# Designing a nanobody against a DsrE/DsrF/DsrH-like protein

The target is a DsrE/DsrF/DsrH-like protein from Actinomycetota, possibly one domain of a longer chain. The binder is a 112-residue nanobody, numbered sequentially along its chain rather than by an antibody scheme.

Target sequence: MPRKHLVFFTAADPRTDPGPTWSAYHFAEVAARAGLDAEVRLAGDAVRVAQPDGIADDDRGKELRAKVEAAAGGPFLVSL

Starting binder: EVQLVESGGGLVQAGGSLRLSCVASGITVSKSKMAWYRQPPGNERDWVATIRSDKTYYADSVKGRFTVSRDNAKNTLYLQMNSLEPEDTATYYCWDITNRIWGQGTLVTVSS

Structure prediction before any mutation:
């Protein structure tokens, strides 16, 4: 096994508490850009990031939405 | 059995161009999220570019100079590197993010 697989897990509801999900995406991005094998694992209420209104509309939610959109180009996976 | 094999590395003078290839077997390149990374001598591996569904994304240090593409008929990923600088000297790896497979790497040396 040439590399450790780093999984950044979140189950927090992004509508009511976007912080933990933001952190999972952020740290996965940082790790992956540094050449590590990173992945975001969404469980429980965190799967709501994929829903049209699943992320809060406040400033923290806007930051999370930007992270989620940027993940399309990030060298890491997002899984459920 | 899944394999990624990089080739096309070599010695090139600053300002020059080089095209790297990553030939895949056991997976379909067009269905994977793929990336190029590089590891400069004595340094950590750095992300270079990502491709998924014909969209491409680049690190700031290579944007405008490097282009990722693929040839689906040959199941091959390419990295076209133009305007090469000595700082681009590194071992270049292709990475299948979807299947979590690394290639063996190909060395690019850019001389001044």

The site on the target takes in two helical stretches, Ala32–Ala34 and Ala71–Gly73, and the loops that follow them, Gly35–Asp37 and Gly74–Phe76. Leu77 on a strand and Arg3 and His5 near the N-terminus complete it.

All structures and binding effects described here are computed, not measured. Each trial is compared with the parent sequence, meaning the best design so far, which at first is the starting binder.

## Trial 1: Positions 50, 57 and 100

With Thr50Phe, Tyr57Thr and Arg100Leu in the binder, the modelled interface deteriorates sharply, and no reliable pose emerges. In the parent sequence, CDR2 residue Thr50 hydrogen-bonds to the backbone of target Gly73, while Tyr57 lies against target Ala72 and Gly73. Arg100, in CDR3, forms a hydrogen bond with target His5 and a salt bridge with target Asp37. Leucine can form neither, though all three changes may contribute.

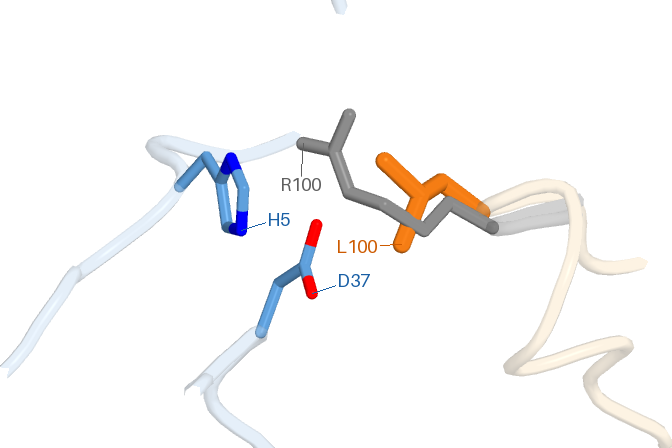
Arg100Leu overlaid on the parent's pose near target His5 and Asp37, with the old side chain in gray, the new one in orange and target residues in blue. Here and below, any dashes link polar atoms that lie close in one sampled model; only those that persist from model to model count as bonds in the text.

## Trial 2: Positions 54 and 100

The binder receives Asp54Thr and Arg100Gln, and the modelled interface deteriorates severely, leaving its placement uncertain. Asp54 in CDR2 has no lasting contact with the target, so suspicion falls on position 100. Glutamine can donate hydrogen bonds but has no charge to pair with target Asp37.

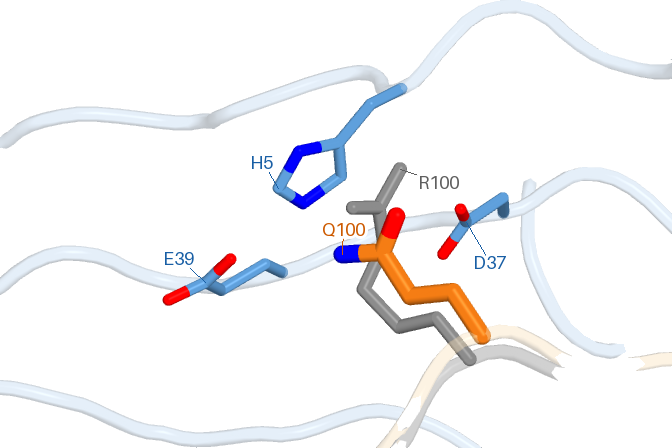
Arg100Gln overlaid on the parent's pose, with target His5, Asp37 and Glu39.

## Trial 3: Positions 57 and 97

Tyr57Gln and Ile97Trp together make the modelled interface deteriorate greatly. The binder's Ile97, in CDR3, normally rests on a nonpolar patch of target Pro75, Phe76 and Leu77, where tryptophan may be too bulky. Glutamine meanwhile removes the ring covering target Ala72 and Gly73. Without a dependable pose, both explanations remain conjecture.

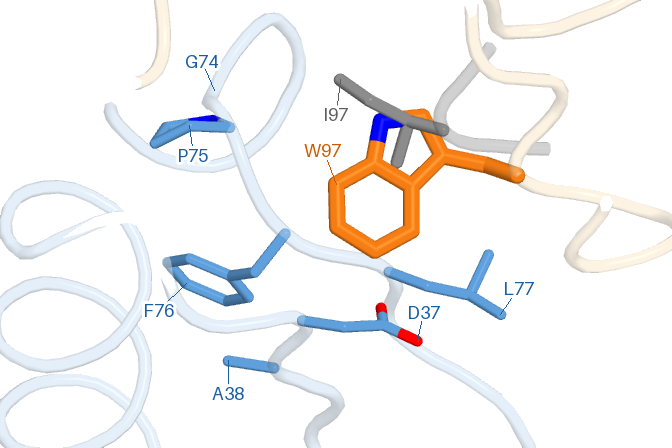
Ile97Trp beside target Asp37, Pro75, Phe76 and Leu77.

## Trial 4: Positions 33 and 97

After Lys33Glu and Ile97Thr, the modelled interface deteriorates so far that no convincing complex remains. The binder's Lys33, in CDR1, hydrogen-bonds to the backbone of target Ala71, Ala72, Gly74 and Phe76. The end of a helix exposes carbonyl oxygens, which suit a positive amine and would probably repel glutamate. Threonine also brings a hydroxyl to the nonpolar patch around target Pro75.

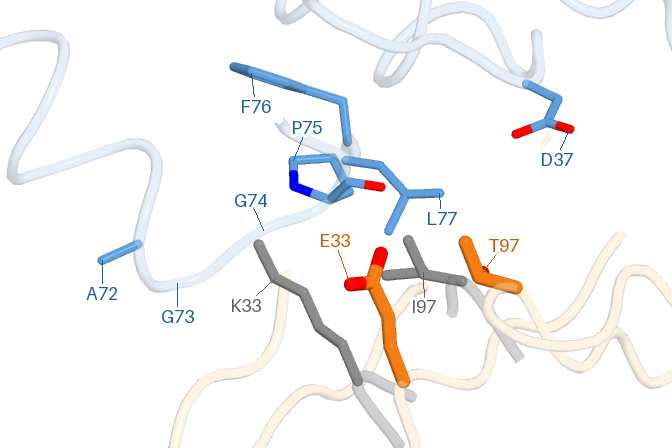
Lys33Glu and Ile97Thr with target Asp37 and the stretch from Ala72 to Leu77.

## Trial 5: Positions 97 and 100

Ile97Leu is paired with Arg100Gly. The modelled interface deteriorates steeply, and the binder has no settled position. Leucine keeps the size and nonpolar character of isoleucine, although it branches differently. Glycine seems the more disruptive change, since it deletes the side chain that reaches target His5 and Asp37 and may loosen CDR3.

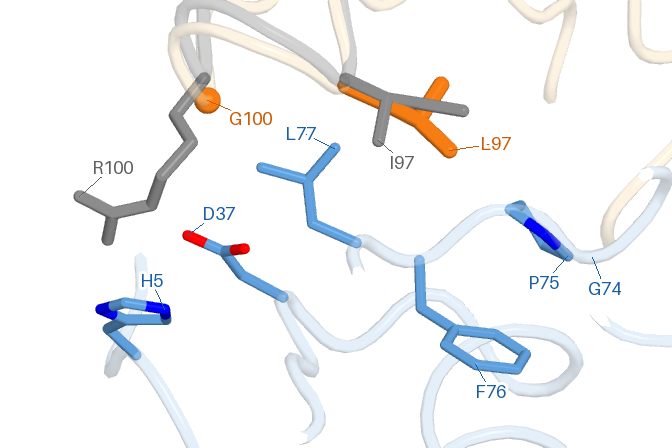
Ile97Leu and Arg100Gly overlaid on the parent's pose, near target His5, Asp37 and Pro75 to Leu77.

## Trial 6: Positions 33 and 100

Under Lys33Leu and Arg100Asn, the modelled interface deteriorates heavily, with no trustworthy binding arrangement. Two positive charges leave the binder at once. Leucine's side chain cannot hydrogen-bond to the target backbone around Ala71, and asparagine is too short and too neutral to reproduce arginine's pairing with target Asp37. Either loss could be responsible.

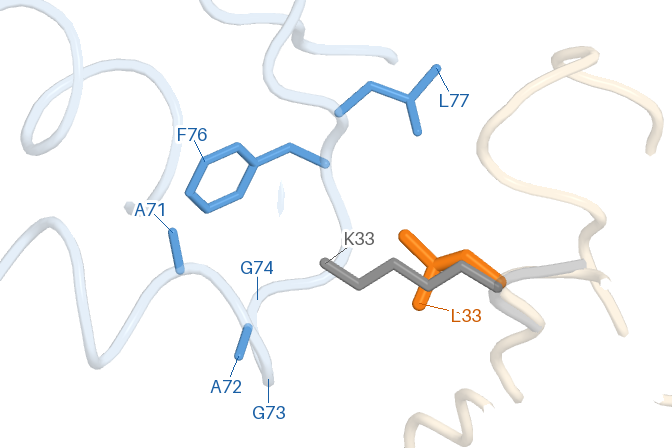
Lys33Leu overlaid on the parent's pose, with target Ala71 to Gly74, Phe76 and Leu77.

## Trial 7: Positions 97 and 100

When CDR3 carries Ile97Trp and Arg100Leu, the modelled interface deteriorates drastically and the pose is unresolved. Both changes have appeared before with other partners, and with similar results. Crowding at target Pro75 and an uncompensated charge on target Asp37 are plausible causes, but this pairing cannot separate them.

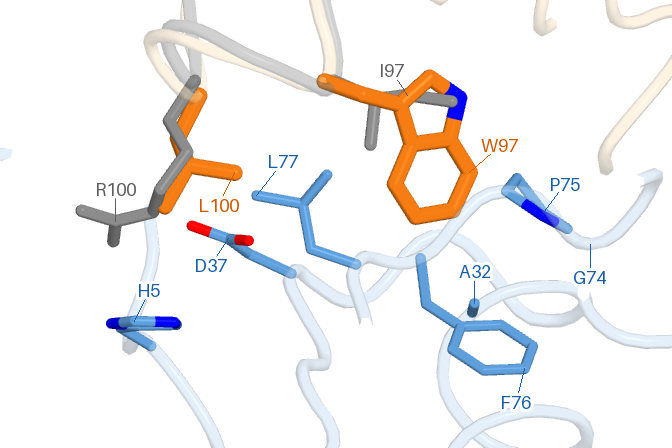
Ile97Trp and Arg100Leu overlaid on the parent's pose, near target His5, Asp37 and Pro75 to Leu77.

## Trial 8: Positions 50 and 100

The changes are Thr50Val and Arg100Glu, and the modelled interface deteriorates by a wide margin. Valine has threonine's shape but lacks the hydroxyl for bonding to target Gly73. Glutamate would face target Asp37 with a like charge, turning attraction into repulsion. That looks the harsher change, although there is no credible pose in which to check it.

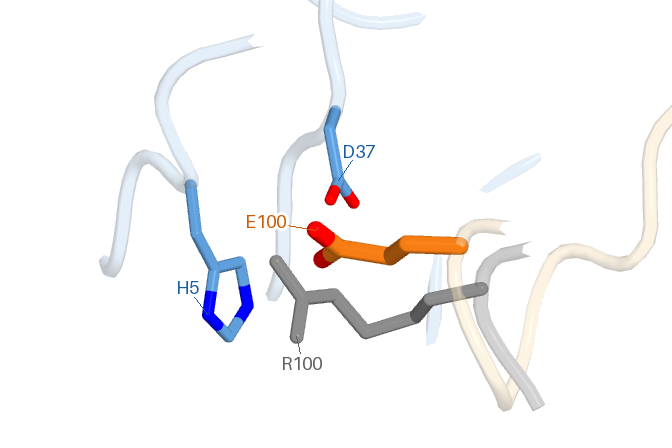
Arg100Glu overlaid on the parent's pose beside target His5 and Asp37.

## Trial 9: Positions 97 and 100

Ile97Val and Arg100Lys go into CDR3, whereupon the modelled interface deteriorates sharply and the docking becomes unreliable. Both changes are conservative: valine is one carbon smaller than isoleucine, and lysine stays positive. Charge alone may therefore be insufficient at position 100. Arginine's longer reach and broad guanidinium group could be what let it engage both target His5 and Asp37.

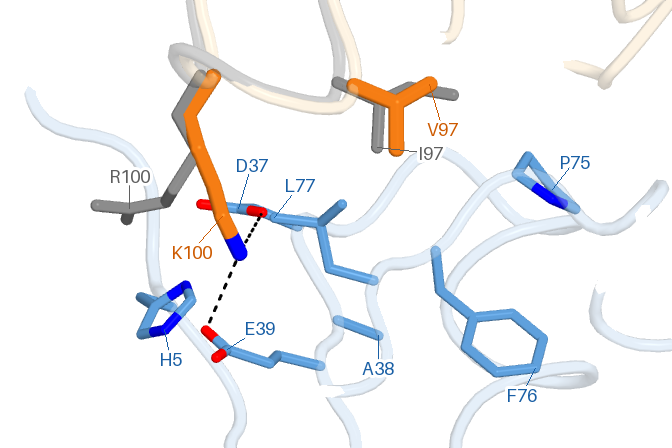
Arg100Lys and Ile97Val with target His5, Asp37 to Glu39 and Pro75 to Leu77.

## Trial 10: Positions 98 and 100

Combining Thr98Phe with Arg100Gln causes the modelled interface to deteriorate severely, and no clear pose is found. The binder's Thr98, in CDR3, only grazes target Leu77. Whatever a phenyl ring might offer there, it does not make up for a glutamine at position 100, which again presumably leaves target Asp37 without a charged partner.

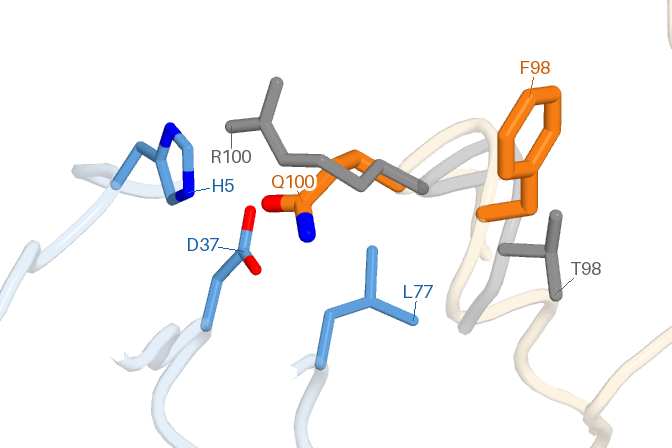
Arg100Gln and Thr98Phe overlaid on the parent's pose, with target His5, Asp37 and Leu77.

## Trial 11: Positions 32 and 57

With Ser32Val and Tyr57Trp, the modelled interface improves. The binder's position 32, in CDR1, makes no sustained target contact before or after. Trp57 covers target Ala72 and Gly73 as tyrosine did, and its larger ring may fit better over residues with so little side chain. The binder's Arg100 also gains packing against target Asp37. Tryptophan is the more direct explanation, but valine could help by shaping its loop. Both changes enter the parent sequence.

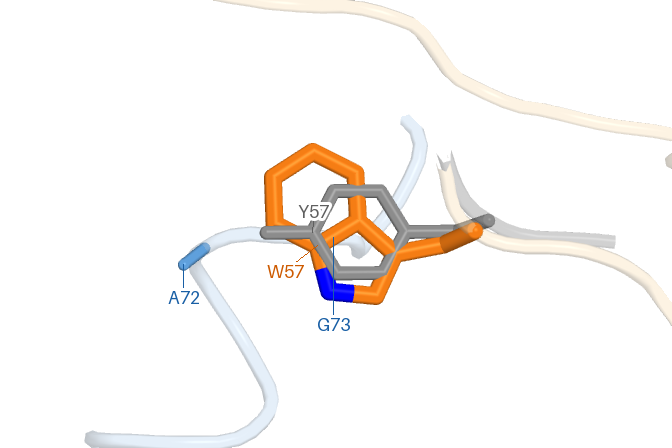
Tyr57Trp against target Ala72 and Gly73.

## Trial 12: Positions 97 and 100

Ile97Val and Arg100Leu are applied to the new parent sequence, and the modelled interface deteriorates greatly, losing any well-defined pose. In this parent, Arg100 lies against target His5 and Asp37 and forms a salt bridge with the latter. Leucine offers neither that reach nor that charge, and the binder's Trp57 evidently cannot offset the two changes.

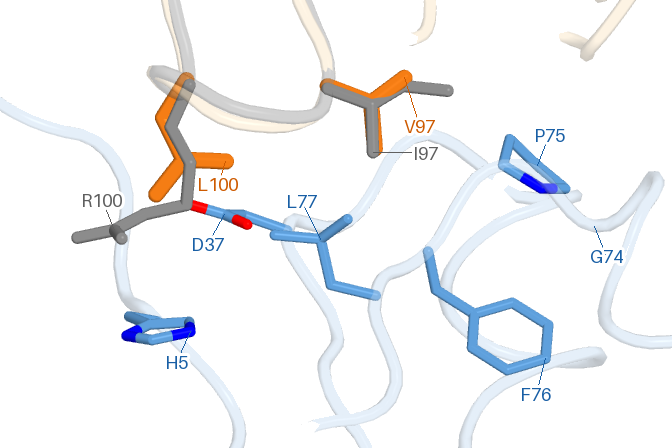
Arg100Leu and Ile97Val overlaid on the parent's pose, near target His5, Asp37 and Pro75 to Leu77.

## Trial 13: Positions 50, 98 and 100

Thr50Gln, Thr98Gln and Arg100Leu arrive together; the modelled interface deteriorates markedly, with no dependable placement of the binder. The longer glutamines may fit poorly against target Gly73 and Leu77. However, every variant lacking Arg100 has fared this badly, so little can be concluded about either glutamine.

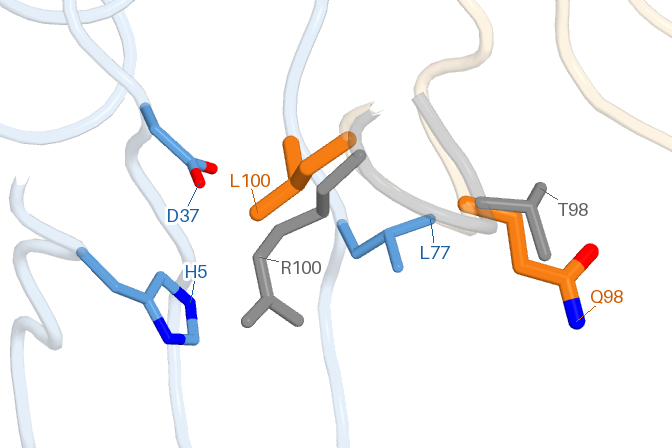
Arg100Leu and Thr98Gln overlaid on the parent's pose, with target His5, Asp37 and Leu77.

## Trial 14: Positions 95 and 97

The binder takes Trp95Lys and Ile97Val, and the modelled interface improves. In CDR3, Trp95 merely rests against target Asp37, whereas Lys95 forms a salt bridge with it. Arg100 gives up its own salt bridge to that aspartate, so the charged role passes to position 95. Val97 retains the contacts with target Pro75, Phe76 and Leu77, and the binder's framework Trp102 gains one with target Gly35. Both changes are carried forward.

The credit cannot be divided, but valine is tolerated here, which points toward Arg100 as the main loss in trials 9 and 12.

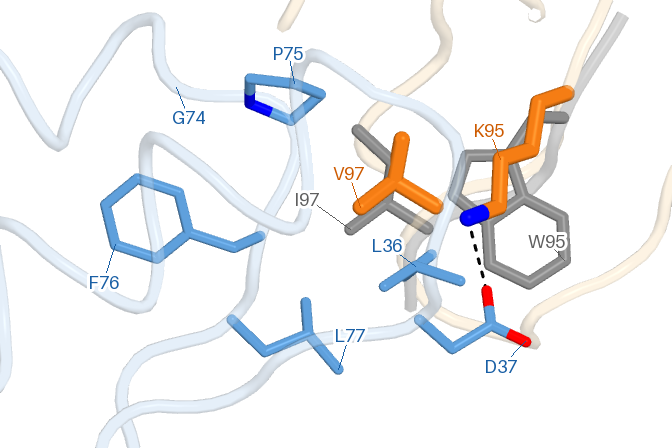
Ile97Val and Trp95Lys with target Leu36, Asp37 and Gly74 to Leu77.

## Trial 15: Positions 50, 57 and 95

Following Thr50Ser, Trp57Tyr and Lys95Leu, the modelled interface deteriorates steeply and the complex is no longer reliably predicted. Leucine removes the binder's salt bridge to target Asp37 and places a nonpolar group beside that charge. Serine and tyrosine both shrink the surface offered to target Gly73. The lost charge is a likely cause, though it is not tested alone.

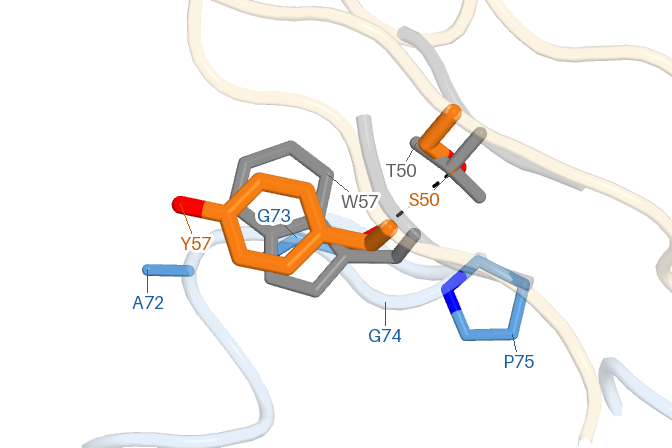
Thr50Ser and Trp57Tyr beside target Ala72 to Pro75.

## Trial 16: Positions 57 and 97

Trp57Tyr and Val97Gly make the modelled interface deteriorate drastically, with no firm pose. Tyrosine at position 57 supported a complex in the starting binder, so glycine is the stronger suspect. It strips away the side chain that meets target Pro75, Phe76 and Leu77, probably leaving a gap.

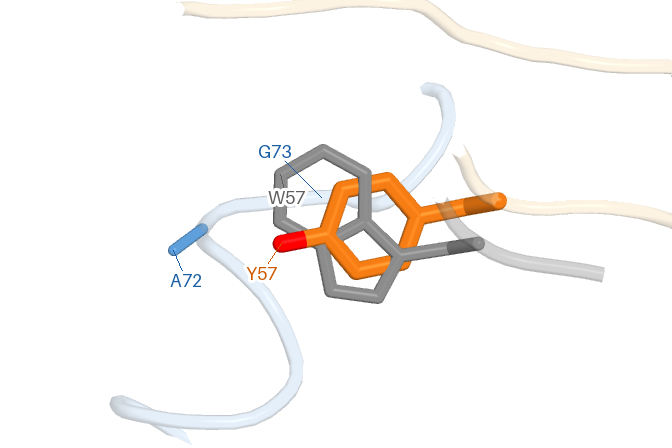
Trp57Tyr next to target Ala72 and Gly73.

## Trial 17: Positions 50, 52 and 98

Given Thr50Val, Arg52Val and Thr98Asn, the modelled interface improves. Val50 forfeits the hydrogen bond to target Gly73 but keeps touching that residue and adds contact with target Pro75, a good match for a nonpolar side chain. In CDR2, Val52 brushes target Ala72, whereas Arg52 had no steady partner. Asn98 sits more fully against target Leu77 than threonine did, though the contacts do not show why a polar residue should suit that spot.

All three changes join the parent sequence, with none singled out as the cause. Valine's acceptability at position 50 suggests that Arg100Glu did the damage in trial 8.

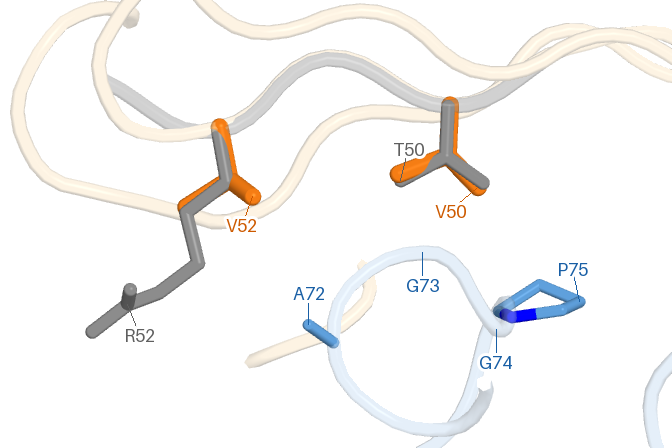
Thr50Val and Arg52Val with target Ala72 to Pro75.

## Trial 18: Positions 57 and 98

With Trp57Asp and Asn98Asp, the modelled interface deteriorates severely. Asp57 gains a salt bridge with target Arg33 but abandons the packing on target Ala72 and Gly73, while Asp98 keeps only a faint contact with target Leu77. The binder's Lys33 loses its hydrogen bond to target Ala72, framework Tyr37 leaves target Pro75, and framework Trp47 loses its backbone hydrogen bond with target Arg33. New contacts at target Gly73 and Gly74 do not compensate. The binder appears to shift, gaining one charge pair at the expense of its wider fit.

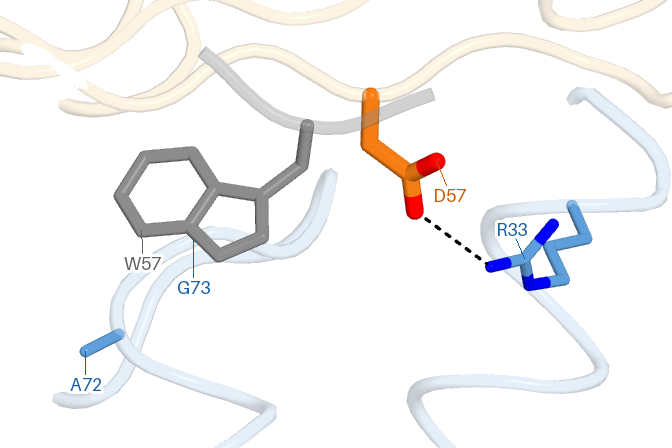
Trp57Asp with target Arg33, Ala72 and Gly73.

## What this target wants from a binder

The best design is that of trial 17, carrying Ser32Val, Thr50Val, Arg52Val, Tyr57Trp, Trp95Lys, Ile97Val and Thr98Asn. Its modelled interface is confidently predicted and greatly improves on the starting one.

Final binder: EVQLVESGGGLVQAGGSLRLSCVASGITVSKVKMAWYRQPPGNERDWVAVIVSDKTWYADSVKGRFTVSRDNAKNTLYLQMNSLEPEDTATYYCKDVNNRIWGQGTLVTVSS

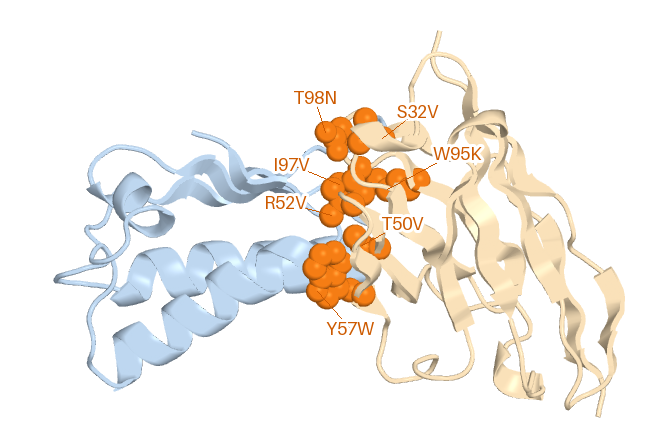
The whole final complex, with the target in pale blue, the binder in pale orange and side chains that differ from the start as orange spheres.

The predictions favor positive side chains at three binder positions: Lys33 for the target backbone around Ala71 to Phe76, Lys95 for target Asp37, and Arg100 against target His5 and Asp37. They also favor close nonpolar packing, with Trp57 over target Ala72 and Gly73, Val50 on target Gly73 and Pro75, and a compact branched residue such as Val97 on target Pro75 to Leu77. Neutral Asn98 adds contact with target Leu77.

The binder's framework supplies the rest. Tyr37 and Trp47 hydrogen-bond to the target backbone at Ala32 and Arg33 respectively and both touch target Pro75, while Trp102 meets target Arg3 and Gly35. These positions are never varied, so their preferences are untested.

The predictions argue against replacing Arg100, even with lysine, and against removing the positive charge at 33 or 95. They also disfavor tryptophan, glycine or threonine at 97, and smaller polar or acidic residues at 57. Because every trial combines changes, these preferences are inferences from patterns across variants.